User: The target is a bacterial type I restriction modification DNA specificity domain-containing protein.

Target sequence: MGKWKECIIGDIGTVVGGATPSTKKIDNYENGTIAWITPKDLSNFSGRYISRGERNITETGLKSCSAQLMPKNSVLFTSRAPIGYVAIAENEVCTNQGFKSVVPNENTDFLFLYYLLKYNKENIENMGSGTTFKEVSGKTMREIVVKVPETIEEQHKIAEILGTIDDKIEENVKINKNLAA

Starting minibinder: DDDDERFRRRRRYLRDRLELIINQMFGVFRSDDLSDETKDELLRALFEARQDVADELRRAEEEEEEDQ

Modelled complex:
Amino acid sequence: MGKWKECIIGDIGTVVGGATPSTKKIDNYENGTIAWITPKDLSNFSGRYISRGERNITETGLKSCSAQLMPKNSVLFTSRAPIGYVAIAENEVCTNQGFKSVVPNENTDFLFLYYLLKYNKENIENMGSGTTFKEVSGKTMREIVVKVPETIEEQHKIAEILGTIDDKIEENVKINKNLAA
Amino acid sequence: DDDDERFRRRRRYLRDRLELIINQMFGVFRSDDLSDETKDELLRALFEARQDVADELRRAEEEEEEDQ
């Protein structure tokens, strides 16, 4: 087994927040092709990869607010209402304010990062501020201490093992739907 | 209706159990205190537990479709 090191989330990726274009301007949303994810999109979500939200935004919408596009394989993490939904961007996406997502750097396997954030979900939630409606700030998210393998090769190995297990779960669900059809 | 909500709660419970098992496996990989032999034993046991929960989820989905 490889050695593990302590670091902060800010050492393994870039934390990115989100924004909401004004809902009073239909031009921000109508016929929108830019994926815009909200925590509601993840509330009954059973997969690992997400490609778009129920409602998406236009280029006008994106330019109207401080939302930032994140590349494919960024790991989305909800930072309030609730804290701790996790998903992988299947394509370029942005989010509303309910996220503090992590764009992995060159030394971080994105699938390992997905499982790392799932593992640390409760620790991250406990770092949130507030009593009834906890929220995790971008600063708090960046400063969260995690342990990661010293090498990306070990990250790849762990991600492959865990990913294969989840692939089998997802395959079994698809087989059952096909047989019922 | 009440049957639909019952199926949703059961599926969510089962998916939460699958997530717990994955997190337990991640914790085994991360452990400083366990020998490689103990890690292999725990990972094997966790894999089998995961298969049992995955089978239970598959059966729960079959029951839901029979009630539809």
């Amino acid at each position: 087994m490889g050695k593990w090191k302590e670091c902060i989330i800010g050492d393994i990726g870039t934390v990115v927040g989100g924004a909401t274009p004004s809902t009073k301007k239909i031009d921000n949303y109508e016929n929108g092709t830019i994926a815009w994810i909200t925590p509601k999109d993840l509330s009954n979500f059973s997969g690992r990869y997400i490609s778009r939200g129920e409602r998406n935004i236009t280029e006008t919408g994106l330019k109207s607010c401080s939302a930032q596009l994140m590349p494919k394989n960024s790991v989305l993490f909800t930072s309030r209402a609730p804290i701790g939904y996790v998903a992988i961007a299947e394509n370029e996406v942005c989010t509303n304010q309910g996220f503090k997502s992590v764009v992995p750097n060159e030394n971080t396997d994105f699938l390992f990062l997905y499982y790392l954030l799932k593992y640390n979900k409760e620790n991250i939630e406990n770092m949130g501020s507030g009593t009834t409606f906890k929220e995790v700030s971008g600063k708090t998210m960046r400063e969260i201490v995690v342990k990661v393998p010293e090498t990306i090769e070990e990250q790849h190995k762990i991600a492959e093992i865990l990913g294969t297990i989840d692939d089998k779960i997802e395959e079994n669900v698809k087989i059952n739907k096909n047989l019922a059809a | 209706d009440d049957d639909d909500e019952r199926f949703r709660r059961r599926r969510r419970y089962l998916r939460d159990r699958l997530e717990l098992i994955i997190n337990q496996m991640f914790g085994v990989f991360r452990s400083d205190d366990l020998s490689d032999e103990t890690k292999d034993e725990l990972l094997r046991a966790l894999f089998e537990a995961r298969q049992d929960v995955a089978d239970e989820l598959r059966r729960a989905e079959e029951e839901e479709e029979e009630d539809q």

All structures and binding outcomes here are computed predictions, not measurements.

The first step is R50K, in the binder's second helix, where R50 rests against the target's I165 and I169. Does it enhance binding?

Model: No, predicted binding is essentially unaltered. K50 keeps both contacts and adds a salt bridge to the target's D166, with no evident benefit. The starting design remains the baseline.

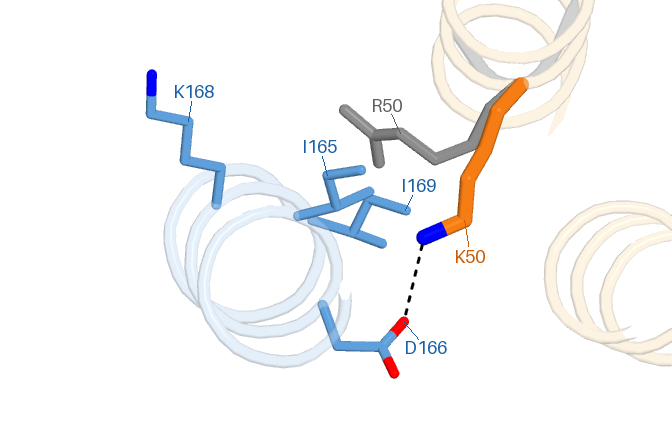
R50K beside target I165, D166, K168 and I169, with the old side chain gray, the new one orange and target residues blue. Dashes in these pictures mark polar contacts in a single prediction; a bond that most other predictions lack is treated as absent in the text.

User: E19, in the binder's first helix, lies against the target's K118. What is the consequence of E19D?

Model: None, by prediction. The shorter acid forms a salt bridge with K118, but binder L18 loses contact with target I169, and binder I22 with target L162. These changes may offset one another, and E19 stays.

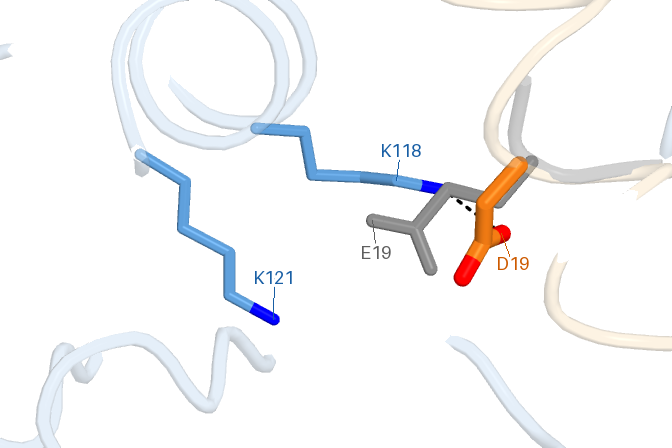
E19D with target K118 and K121.

User: Binder K39, in the second helix, touches the target's M1. Does K39Q reduce affinity?

Model: No, it leaves predicted affinity as is, and is not kept. Q39 only grazes M1. The binder also loses D32's salt bridge to target K147 and the contacts of L18 and R50 with target I169 and I165, respectively, which suggests some tolerance at these sites.

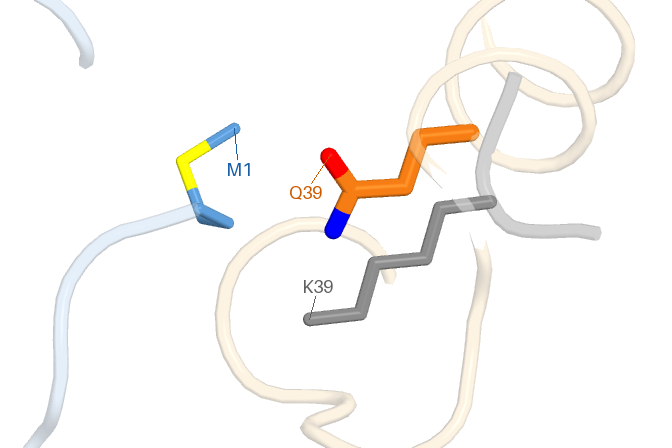
K39Q near target M1.

User: Binder R30, in the first helix, lies against the target's W4, Y119 and K147. In which direction does R30A push binding?

Model: Upward, in the prediction. A30 still touches W4 and makes a backbone hydrogen bond to K147. Arginine puts a positive charge close to that lysine, so relief of repulsion plausibly outweighs the lost Y119 contact. R30A joins the baseline.

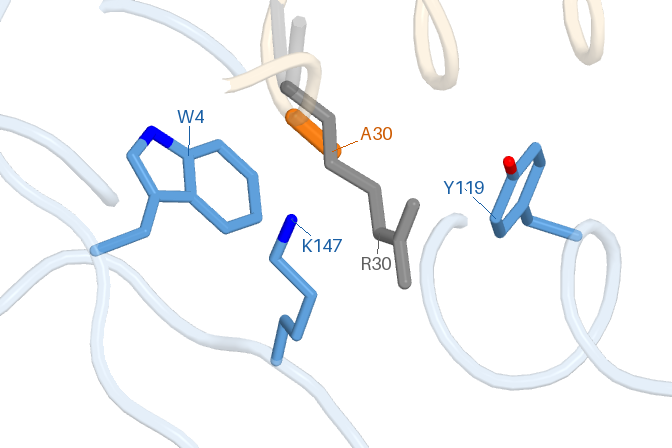
R30A among target W4, Y119 and K147.

User: Binder N23, also in the first helix, leans on the target's Y119. Is binding enhanced by N23E?

Model: No, predicted binding is diminished. E23 only brushes the target's K118, Y119 and K121, though binder R50 gains a hydrogen bond to the backbone of target I165. The likely cost is trading packing against tyrosine for a charge that pairs firmly with neither lysine. N23 stays.

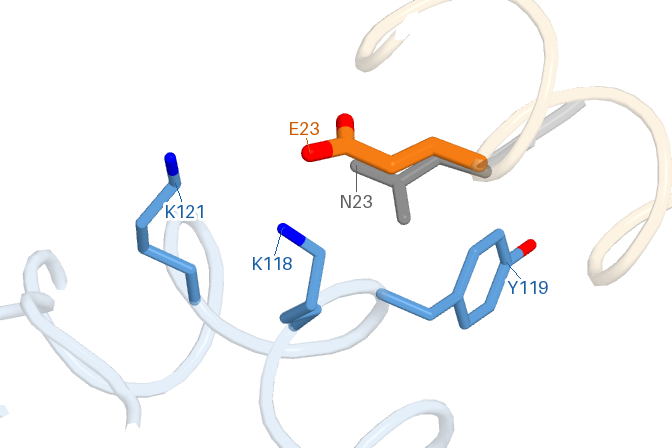
N23E with target K118, Y119 and K121.

User: Binder D4, early in the first helix, has no stable target contact. What is the effect of D4R?

Model: None is predicted. Arginine finds no lasting partner either, probably because the site is too far from the target. The baseline holds.

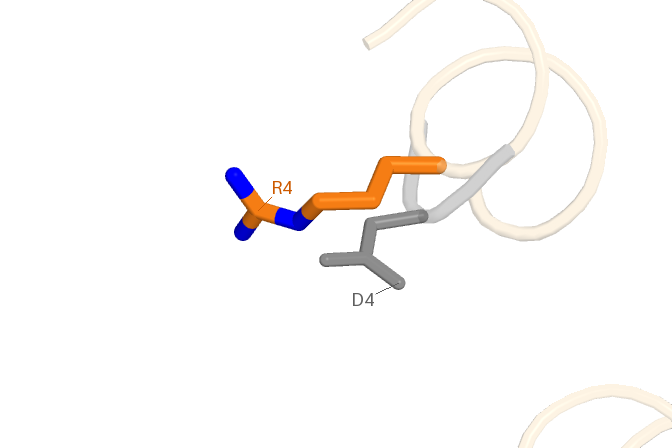
D4R, with no target residue close enough to draw.

User: Binder D40, in the second helix, just skims the target's M1. Does D40K lower affinity?

Model: No, computed affinity is about the same, so D40 stays. K40 makes no persistent contact, suggesting a peripheral site. Elsewhere, binder R58 picks up target N176 without apparent benefit.

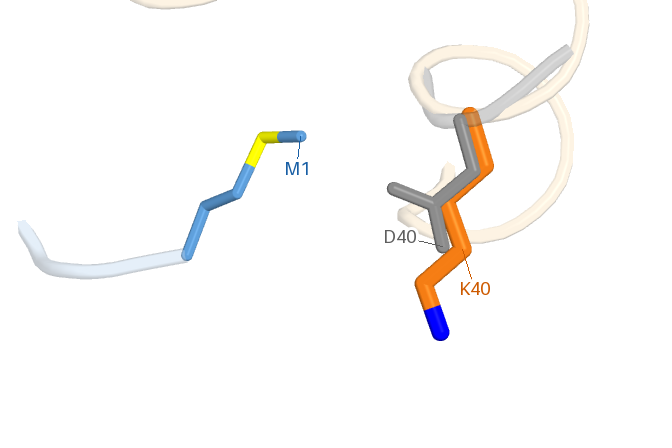
D40K near target M1.

User: D32, in the loop between the binder's helices, forms a salt bridge with target K147. Which way does D32E move binding?

Model: Nowhere; the prediction stays put. The longer acid loses the bridge and only lightly touches target W4 and K147, so that ion pair seems to contribute little. The substitution is set aside.

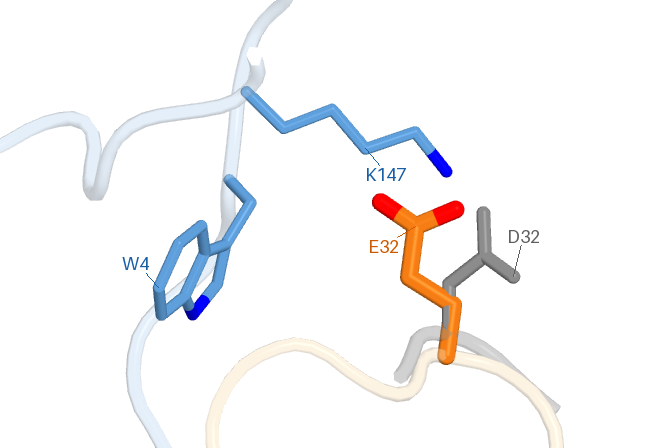
D32E with target W4 and K147.

User: In the R30A baseline, binder E19 touches target K118 and forms a salt bridge with target K121. Does E19D enhance binding here?

Model: No, modelled binding is again essentially unaltered. D19 pairs with K118 instead, and either acid appears to suit this positive patch. E19 is retained.

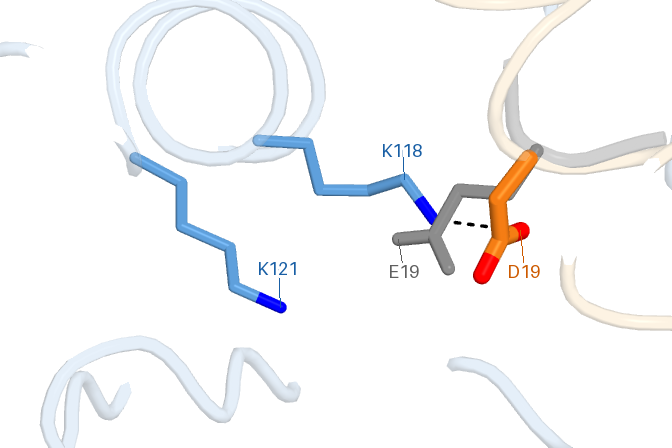
E19D beside target K118 and K121.

User: Binder R50 now rests only on target I165. How would you sum up R50M?

Model: Neutral, as predicted. Methionine reaches both I165 and I169 on the target, but a flexible nonpolar chain against these isoleucines is apparently not enough for a gain. The baseline is unchanged.

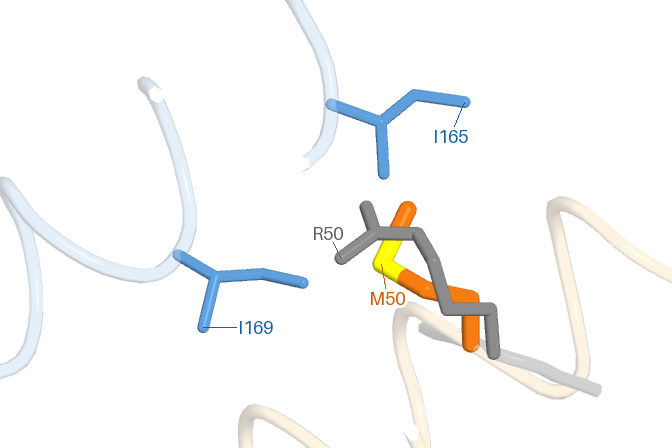
R50M with target I165 and I169.

User: Binder E61, late in the second helix, makes glancing contact with target V173 and N176. Does E61L reduce affinity?

Model: No, expected affinity stays as it is. Leucine settles against both residues, but perhaps this edge of the interface is too exposed to reward extra packing. E61 remains.

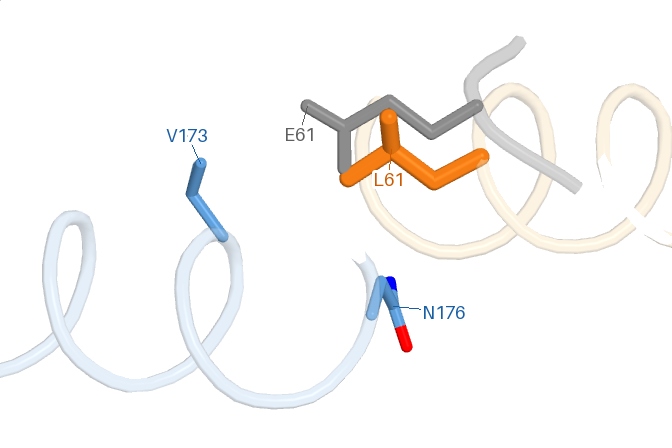
E61L beside target V173 and N176.

User: Back at binder D40, with its faint touch on target M1, in which direction does D40I push binding?

Model: Neither way, by prediction, and it is not carried forward. I40 also only grazes M1, while binder I22 gains contact with target D166. Acidic, basic and nonpolar side chains fare alike at position 40, probably because none engages the target closely.

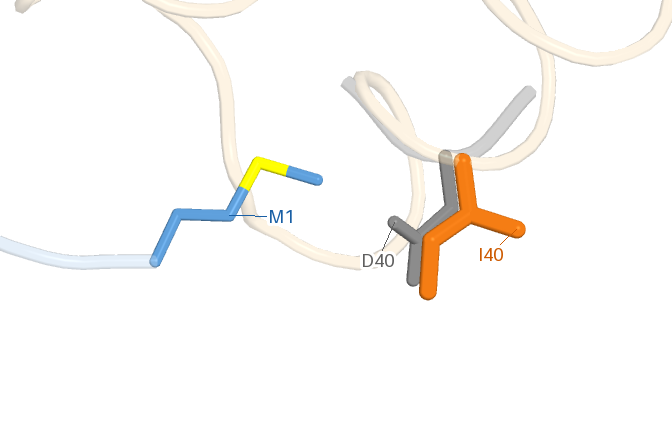
D40I near target M1.

User: R50H replaces the binder arginine lying against target I165. Is binding enhanced?

Model: Yes, predicted binding is enhanced, and the baseline becomes R30A+R50H. H50 contacts target I165 and I169, while binder F29 loses touch with target M1. Lysine and methionine reach the same isoleucines without a gain, so contacts alone do not explain this. Histidine's compact, flat ring may fit them better than a long, flexible chain.

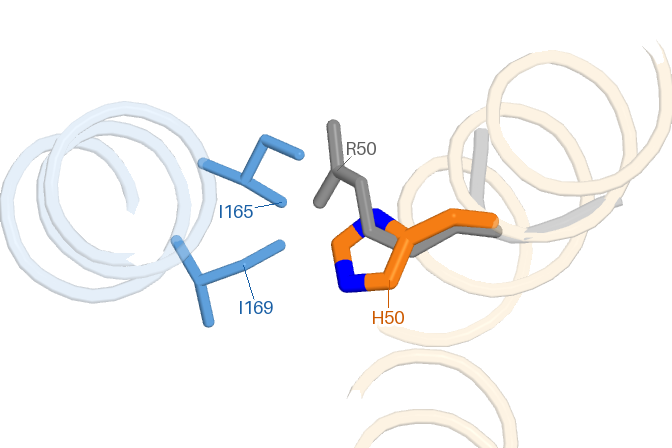
R50H with target I165 and I169.

User: Binder A30 touches target W4 and has a backbone hydrogen bond to target K147. What change in binding follows from A30Q?

Model: None, according to the model. Q30 lies against W4 and K147 without that hydrogen bond, and binder E61 gains one to target N176. Since glutamine does about as well as alanine, the earlier gain probably owes more to removing the positive charge than to small size. A30 stays.

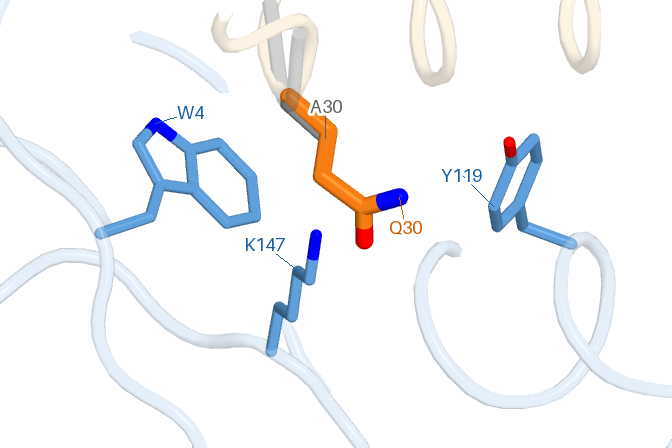
A30Q among target W4, Y119 and K147.

User: Binder L57, in the second helix, has no consistent target contact. Does L57P reduce affinity?

Model: Yes, it greatly reduces predicted affinity and is discarded. P57 has no consistent contact either, yet the binder shifts on the target. Proline lacks the backbone hydrogen needed for helical hydrogen bonding, so it probably distorts the helix that supports the binding face.

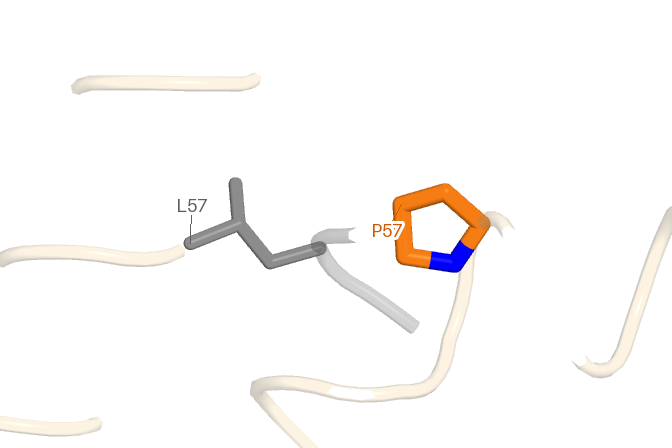
L57P, with the old binder overlaid on the new pose and no target residue close enough to draw.

User: Which design comes out best overall?

Model: R30A+R50H, which is predicted to bind far better than the starting design, with a confidently modelled interface.

Final sequence: DDDDERFRRRRRYLRDRLELIINQMFGVFASDDLSDETKDELLRALFEAHQDVADELRRAEEEEEEDQ

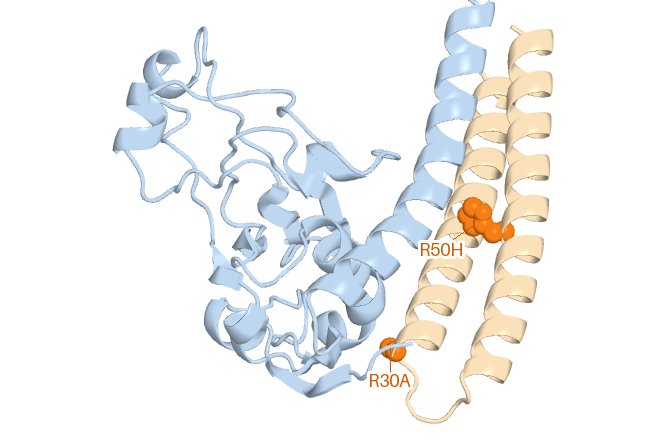
The final complex, with the target pale blue, the binder pale orange and the side chains changed by R30A+R50H as orange spheres.

User: What does this target want from a binder?

Model: The predictions favor a hydrophobic helical face. Binder F26 sits among target W4, F112, Y115, L116, Y119 and L162. Binder F29 meets target W4, I158, I161 and L162, and makes a backbone hydrogen bond to W4. The binder's L18, I22, M25 and F47 together cover target Y115, L162, I165 and I169. None of these binder positions is substituted here, so their importance is inferred from contacts.

Around that core, the predictions favor an uncharged residue at binder position 30, beside target K147, and histidine at binder position 50, against target I165 and I169. Asparagine is preferred to glutamate at binder position 23, next to target Y119, while either acid serves at binder position 19, near target K118 and K121. The substitutions tried at binder positions 4, 32, 39, 40 and 61 make little predicted difference.

In the binder, the predictions argue against arginine at 30, glutamate at 23 and, above all, proline within the second helix at 57, even though that position has no steady hold on the target.